The target is YoeB, a putative mRNA interferase from Bacteroidota: MYNIDFTSYALEDLAKLKKSEPKAFKKVTKLIEELRTHPEMGTGHPKPLGSNRVGEWSRKITDKHRLIYTIDNEQIIVLVISAYGHYDDK

The starting design is a 67-residue minibinder: QLTENTWDVVKAVLNAESSAELRRIRREFKRVWPGSSESREQIRLLEQLIARAFRELEAEEAARALQ

The predicted pose of the binder on its target:
Amino acid sequence: MYNIDFTSYALEDLAKLKKSEPKAFKKVTKLIEELRTHPEMGTGHPKPLGSNRVGEWSRKITDKHRLIYTIDNEQIIVLVISAYGHYDDK
Amino acid sequence: QLTENTWDVVKAVLNAESSAELRRIRREFKRVWPGSSESREQIRLLEQLIARAFRELEAEEAARALQ
């Protein structure tokens, strides 16, 4: 199983979702549970990011929000970077 | 197994609905996590999350008492 670490931004994002968007919080809870065992597959359309975000992964929380994380398969650690907003060029 | 990994602590803190529940979570965290292999940075971030949750719950409880 992967150990899951969080950035300070990710913890703030999760607190914000819990307070203001409970359906999104319920979804992100399920997504993070999956990261413990299968960070590269499952719900939320997991995909690796390219360009200046190589090494990062994305899963869809809602239309507005994405879960961004990295996977270290040598140390068996997932780092959750952020869980609020959508990081594309739109 | 509240304190065996970081995510279990985060879930417990964010889902706490009262100051009493959060005091219980903090007590368990302080009992178990000095022996944790987690980084000092992660431990510090969890402490900050717990402190923030207390402030928010206490503010909510105080506001409710004024109604």
């Amino acid at each position: 199983m992967y150990n899951i670490d969080f950035t300070s931004y990710a913890l703030e994002d999760l607190a914000k979702l819990k307070k203001s968007e409970p359906k999104a919080f319920k979804k992100v809870t399920k997504l993070i549970e999956e990261l413990r065992t299968h960070p590269e597959m499952g719900t939320g359309h997991p995909k690796p990011l390219g360009s200046n975000r190589v090494g990062e992964w994305s899963r869809k929380i809602t239309d507005k929000h994405r879960l961004i994380y990295t996977i270290d398969n040598e140390q068996i650690i997932v780092l959750v970077i952020s869980a609020y907003g959508h990081y594309d060029d739109k | 197994q509240l304190t065996e990994n970081t995510w279990d602590v985060v879930k417990a803190v964010l889902n706490a609905e009262s100051s009493a529940e959060l005091r219980r979570i903090r007590r368990e965290f302080k009992r178990v996590w000095p022996g944790s292999s987690e980084s000092r940075e992660q431990i510090r971030l969890l402490e900050q999350l717990i402190a923030r949750a207390f402030r928010e719950l206490e503010a909510e409880e105080a506001a409710r008492a004024l109604q």

The site spans a target strand, Asn3 to Phe6, and neighboring helices. The binder's first helix lays Trp7, Val10 and Leu14 on a largely hydrophobic patch that includes target Phe6, Leu11, Phe25 and Ile32. A binder loop and the third helix meet the strand.

All structures and outcomes here are computed predictions, with no laboratory measurement behind them. Each design is compared with the parent, the best design so far. Residues belong to the binder unless marked as the target's.

## Position 6

What does Thr6Pro do at the start of helix 1, where threonine rests on target Phe6? The modelled interaction gets stronger, and this design becomes the parent. Proline touches target Ile4 as well as Phe6, while neighboring Asn5 gains contact with target Asn3 and hydrogen bonds to the backbone of target Tyr2 and Ile4. The rigid ring probably positions Asn5 for those bonds.

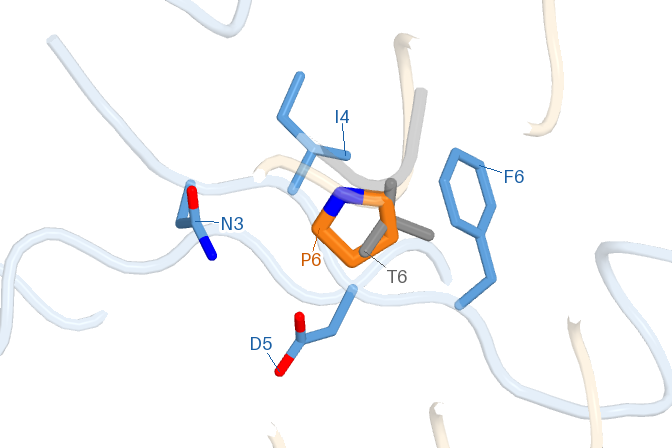
Thr6Pro beside target Ile4 and Phe6, with the old side chain gray, the new one orange and target residues blue. Throughout, dashed lines are the polar contacts of just the one model drawn; only those that persist from model to model count as bonds in the text.

## Position 52

Arg52 only grazes target Glu12 and Ala15, so does Arg52Lys register? The design ranks about the same, and the parent stays. Lysine keeps the charge without making a lasting contact, suggesting there is little to lose here.

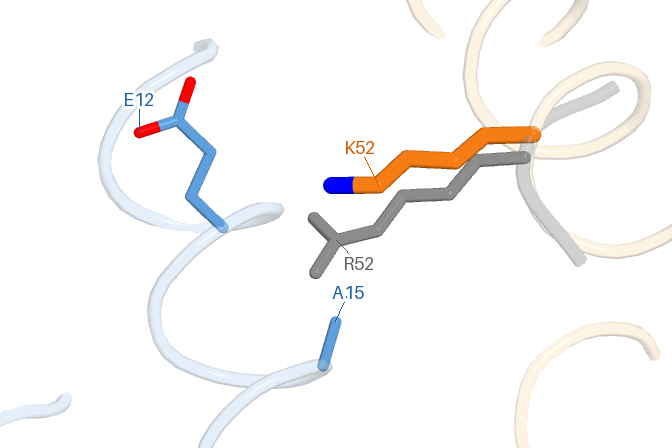
Arg52Lys near target Glu12 and Ala15.

## Two loop neighbors

Ser37 has no stable partner, while Glu38 hydrogen-bonds to target Asn3 near the like charge of target Asp5. How does Ser37Lys + Glu38Arg fare? Computed binding goes down. Arginine trades the hydrogen bond for a salt bridge with target Asp5. That may be a poor exchange, though either swap could be responsible.

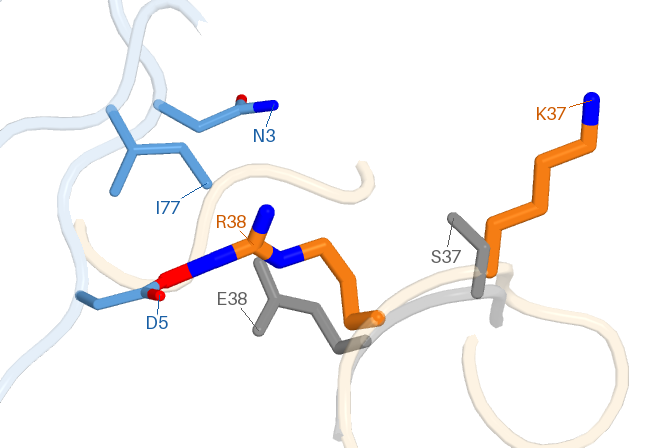
Ser37Lys + Glu38Arg with target Asn3, Asp5 and Ile77.

## Positions 26 and 38

What about Arg26Tyr + Glu38Ala, which replaces a helix 2 residue outside the interface and the glutamate bonded to target Asn3? The ranking hardly moves. Neither new residue holds on to the target, though Leu45 picks up target Thr7. Losing a hydrogen bond may be offset by removing a charge repulsion.

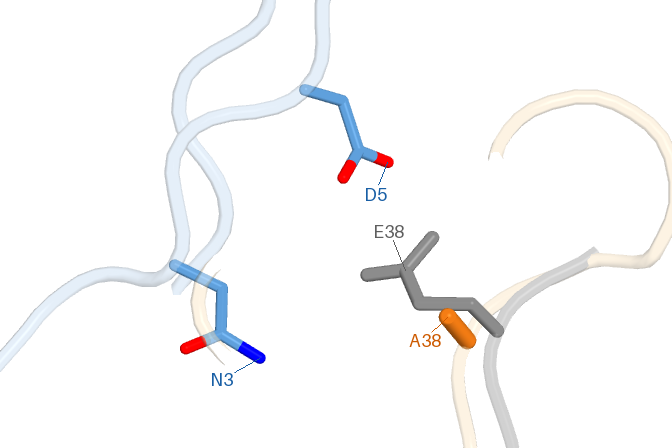
Glu38Ala beside target Asn3 and Asp5.

## An amide in the loop

Does Glu38Asn alone matter, given glutamate's bond to target Asn3 and its closeness to target Asp5? Computed binding holds level, so the swap is set aside. Asparagine keeps the bond and drops the charge, which suggests the repulsion costs little.

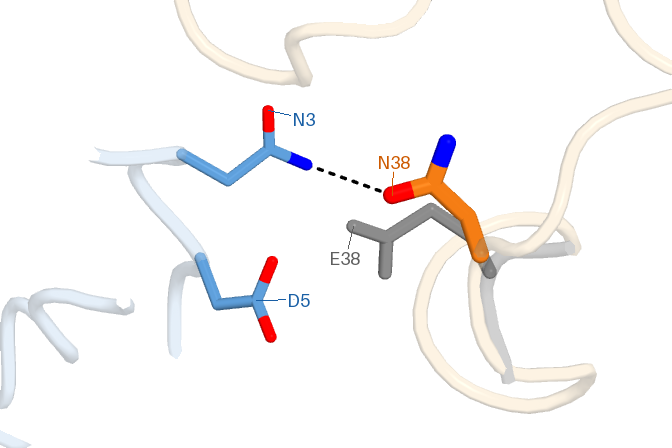
Glu38Asn beside target Asn3 and Asp5.

## Positions 5 and 42

Asn5 bonds to the backbone of target Tyr2 and Ile4, while Gln42 bonds to that of target Phe6 and leans on target Asp5. What follows from Asn5Phe + Gln42Leu? The modelled interaction gets far weaker. Both replacements merely brush the strand, Trp7 loses target Ile4, and Glu38 loses its bond to target Asn3. The likely cause is that hydrophobic side chains cannot supply the amides' hydrogen bonds, though each swap's share is unknown.

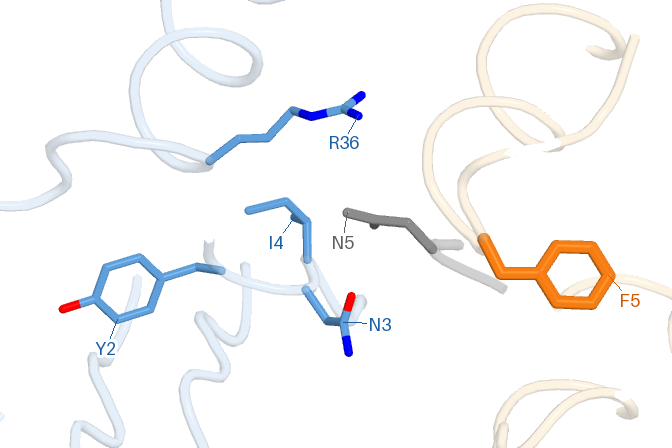
Asn5Phe among target Tyr2, Asn3, Ile4 and Arg36.

## Position 11

Lys11 forms a salt bridge with target Glu33 but also sits near positive target Arg36. Where does Lys11His land? It ranks alongside the parent, which is retained. Histidine just skims target Thr29, and losing an attraction and a repulsion together may roughly balance.

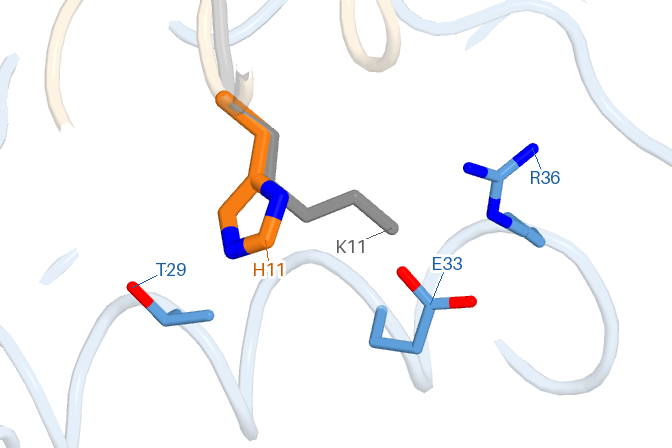
Lys11His with target Thr29, Glu33 and Arg36.

## Positions 14 and 38

Binder Leu14 nestles against target Leu14, Ala15 and Phe25, and Glu38 bonds to target Asn3. How does Leu14Tyr + Glu38Asp compare? It ranks worse. Tyrosine reaches target Lys18 and bonds to the backbone of target Leu11, but Val10 loses that leucine and Asp38 has no steady partner. The larger ring may shift helix 1, although the shorter acid could also contribute.

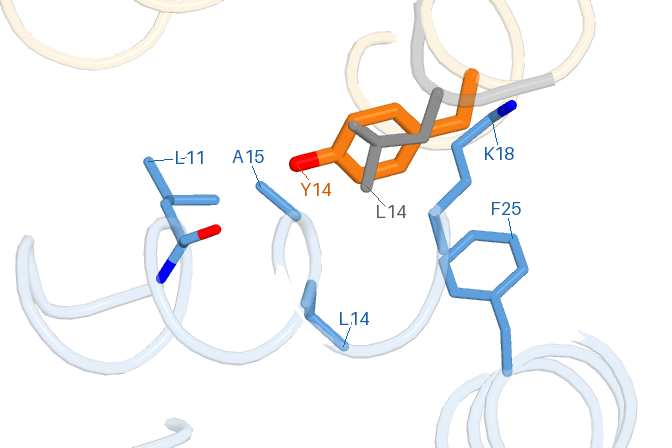
Leu14Tyr among target Leu11, Leu14, Ala15, Lys18 and Phe25.

## Positions 11 and 38

What happens when Lys11Thr + Glu38Lys replaces the partners of target Glu33 and Asn3, respectively? Computed binding goes down sharply. Threonine makes no lasting contact, and Lys38 pairs with target Asp5. Again a new salt bridge there accompanies a loss, but the contacts do not explain its size or single out either swap.

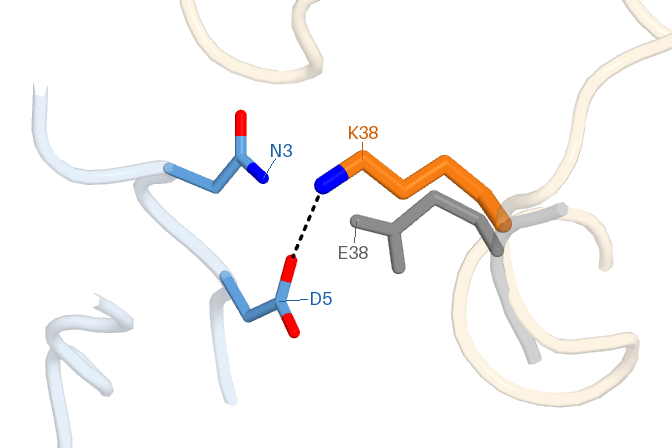
Glu38Lys beside target Asn3 and Asp5.

## Positions 4 and 42

Glu4 bonds through its backbone to target Asn3, and Gln42 engages target Asp5 and the backbone of target Phe6. What does Glu4Arg + Gln42His bring? The modelled interaction gets weaker. Arg4 barely reaches target Asn3, and His42 stays against target Asp5 without the backbone bond. Pro6 also loses target Phe6, and Glu38 loses target Asn3. Histidine may lack the geometry to anchor the strand, though its effect is not isolated.

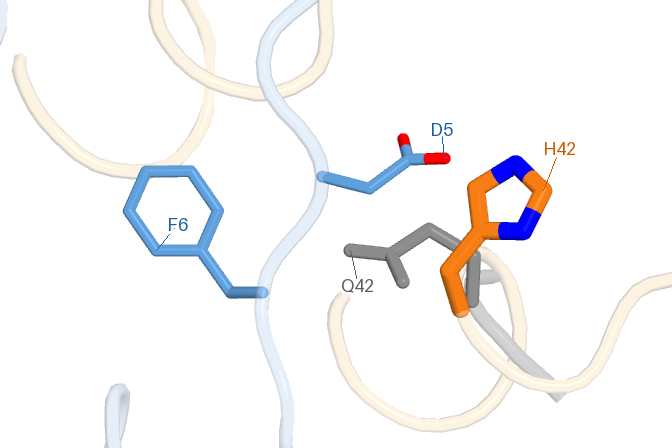
Gln42His against target Asp5 and Phe6.

## Positions 5 and 7

Asn5 grips the target backbone, while Trp7 lies across target Ile4, Phe6, Thr29 and Ile32 and bonds to target Glu33. How does Asn5Trp + Trp7Lys turn out? It ranks far worse. The binder cannot be placed reliably, so no new contacts can be read. Plausibly, lysine is a poor substitute on a hydrophobic patch and tryptophan cannot copy asparagine's bonds.

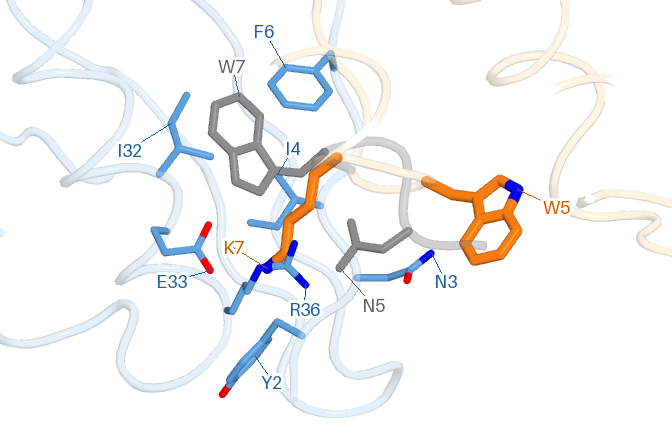
Asn5Trp + Trp7Lys laid onto the parent's pose, near target Tyr2, Ile4, Phe6, Ile32 and Glu33.

## Positions 38 and 53

Glu38 bonds to target Asn3, whereas Ala53 in helix 3 has no regular target contact. What comes of Glu38Asn + Ala53Ile? Computed binding goes up, and both swaps enter the parent. Asn38 preserves the bond without the negative charge, and Ile53 lightly touches target Ala15. Since Glu38Asn alone is neutral, the gain seems to need isoleucine, perhaps for its extra hydrophobic surface.

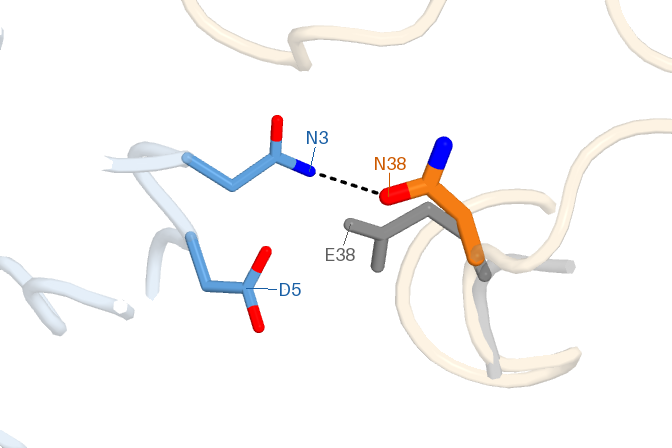
Glu38Asn with target Asn3 and Asp5.

## Position 10

Val10 sits against target Phe6 and Leu11, so what does Val10Pro do? The modelled interaction becomes much weaker, with no trustworthy placement of the binder. Proline lacks the backbone NH needed within a helix, so this far into helix 1 it probably distorts the binding surface.

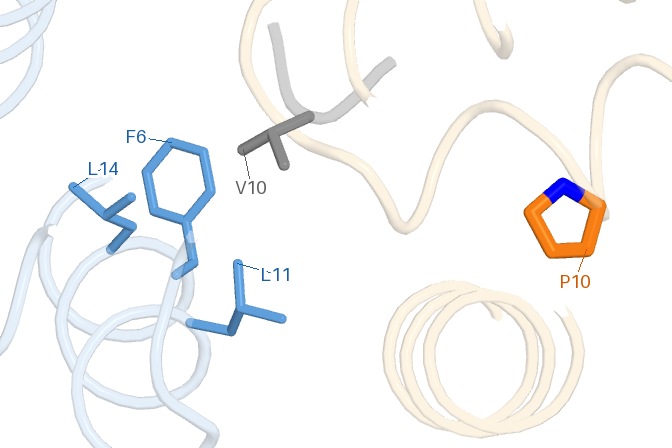
Val10Pro laid onto the parent's pose beside target Phe6, Leu11 and Leu14.

## Position 14

How does Leu14Tyr behave alone, replacing the leucine that meets target Leu14, Ala15 and Phe25? The design ranks worse. Tyrosine retains those partners, adds target Lys18, and bonds to the backbone of target Leu11 and Ala15. The added contacts do not explain the decline, but a bulky ring with a polar tip may fit less comfortably than leucine.

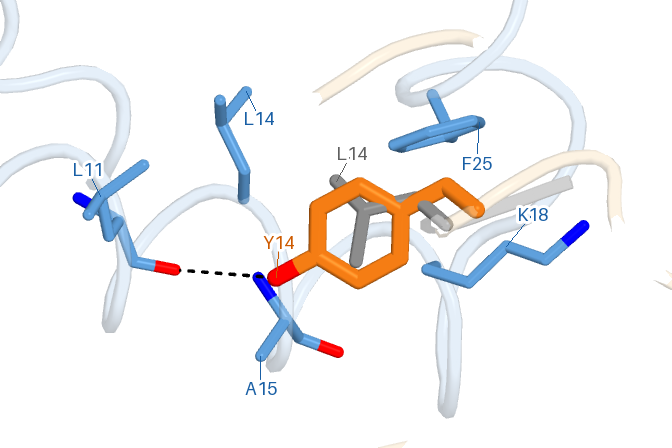
Leu14Tyr with target Leu11, Leu14, Ala15, Lys18 and Phe25.

## Positions 34 and 52

Pro34 in helix 2 has no stable target partner, and Arg52 now rests on target Ala15. What is the effect of Pro34Ala + Arg52Lys? The design ranks better and becomes the parent. Ala34 stays off the interface, Lys52 grazes target Ala15, and Asn15 regains a hydrogen bond to target Lys18 seen in the starting design. Arg52Lys is neutral on an earlier parent, so alanine may help by settling helix 2, but it is never tested alone.

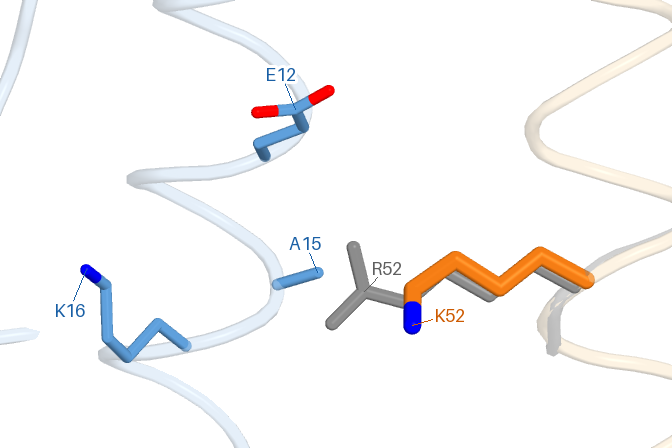
Arg52Lys near target Glu12, Ala15 and Lys16.

## Isoleucine at position 6

With Pro6 touching target Ile4 and Phe6, what does Pro6Ile change? Computed binding goes down. Isoleucine keeps only target Phe6, and Asn5 loses its hold on the target backbone. This mirrors the arrangement with threonine, supporting the idea that proline organizes its neighbor.

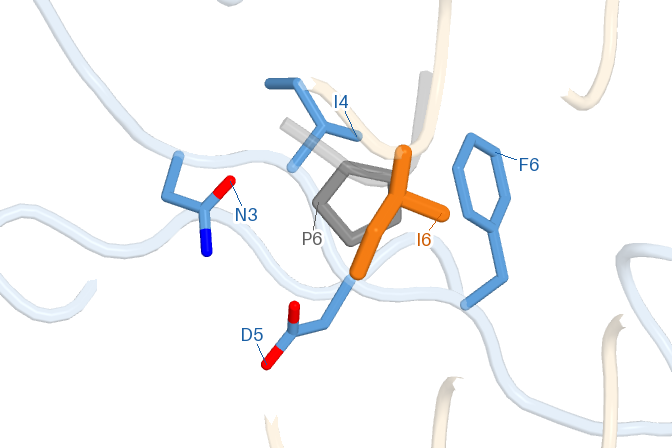
Pro6Ile beside target Asn3, Ile4, Asp5 and Phe6.

## Position 5

Asn5 touches target Asn3 and bonds to the backbone on either side of it. Where does Asn5Ile leave things? The modelled interaction gets weaker. Isoleucine only brushes target Arg36, while Trp7 loses target Ile4 and Asn38 loses target Asn3. This single swap suggests that the amide steadies nearby contacts as well as making its own.

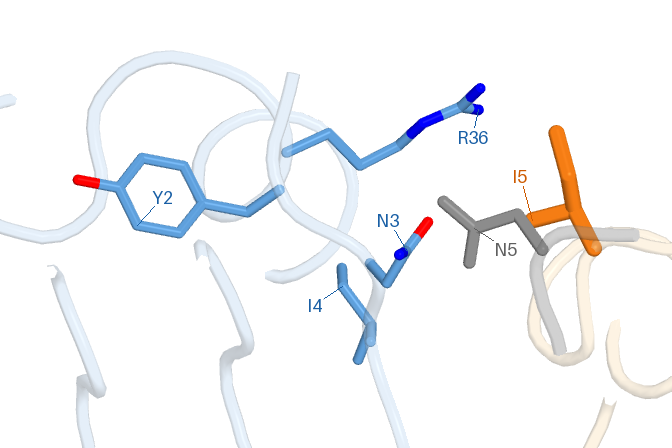
Asn5Ile among target Tyr2, Asn3, Ile4 and Arg36.

## Positions 1 and 48

Does Gln1Ser + Gln48Glu matter when neither glutamine consistently meets the target? Computed binding is essentially unchanged, and the parent stays. The replacements find no partners either, which probably explains the tie.

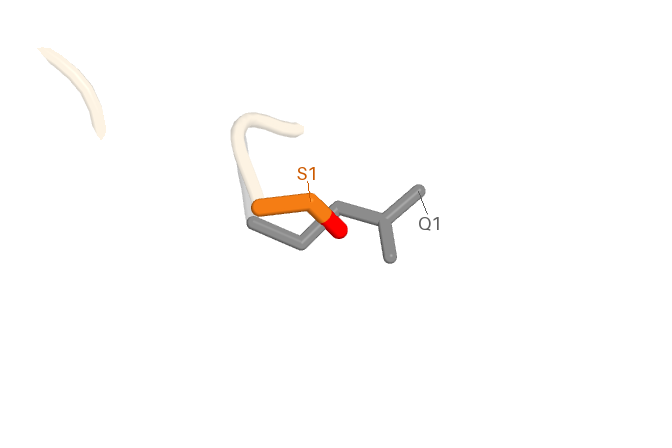
Gln1Ser, with no target residue close enough to draw.

## Positions 4 and 15

Glu4 now just skims target Asn3, and Asn15 bonds to target Lys18. How does Glu4Asn + Asn15Trp rank? It comes out about level and is not kept. Asn4 remains marginal, while Trp15 spreads over target Phe25, Lys26 and Thr29, bonding to the last. That new packing may be offset by the lost hydrogen bonds from Asn15 to target Lys18 and from Asn38 to target Asn3.

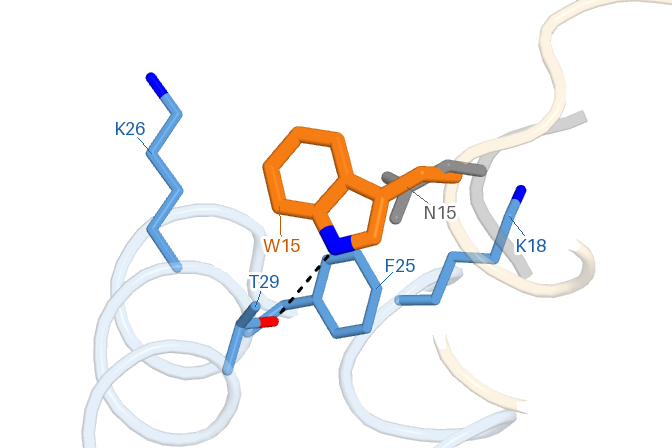
Asn15Trp with target Lys18, Phe25, Lys26 and Thr29.

## What the target wants

The best design carries Thr6Pro + Pro34Ala + Glu38Asn + Arg52Lys + Ala53Ile. It ranks far better than the start, and its interface is predicted with confidence.

Its sequence is: QLTENPWDVVKAVLNAESSAELRRIRREFKRVWAGSSNSREQIRLLEQLIAKIFRELEAEEAARALQ

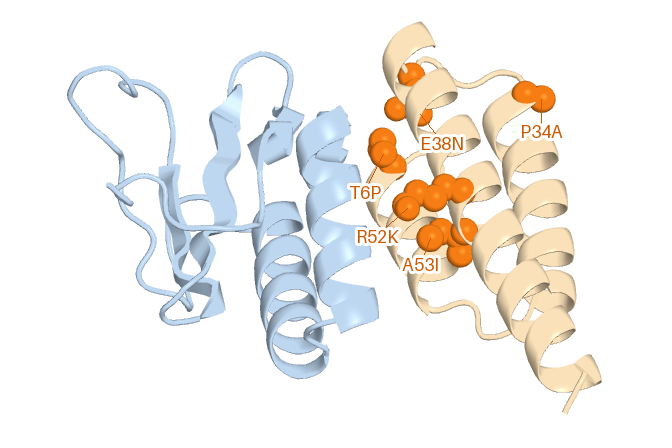
The final complex, with the target pale blue, the binder pale orange and side chains that differ from the start as orange spheres.

Along the target's strand, the predictions favor amides that bond to the backbone: asparagine at binder position 5, supported by proline at 6, and probably glutamine at 42, which is only changed in paired swaps. On the hydrophobic patch they favor keeping Trp7, Val10 and Leu14, with leucine preferred to the larger tyrosine. Asp8 pairs with target Arg36 and Leu45 covers target Thr7 and Ser8, though neither is varied.

The rim looks more forgiving. Designs with histidine at 11, tryptophan at 15 or a small neutral residue at 38 hold their rank, and Ala34 and Ile53 each appear in a favorable pair.

The predictions argue against hydrophobic replacements for Asn5 and proline inside helix 1. Less certainly, since the evidence comes from pairs, they disfavor lysine at 7 and positive charge at 38. An extra salt bridge or a broader contact does not by itself raise computed binding.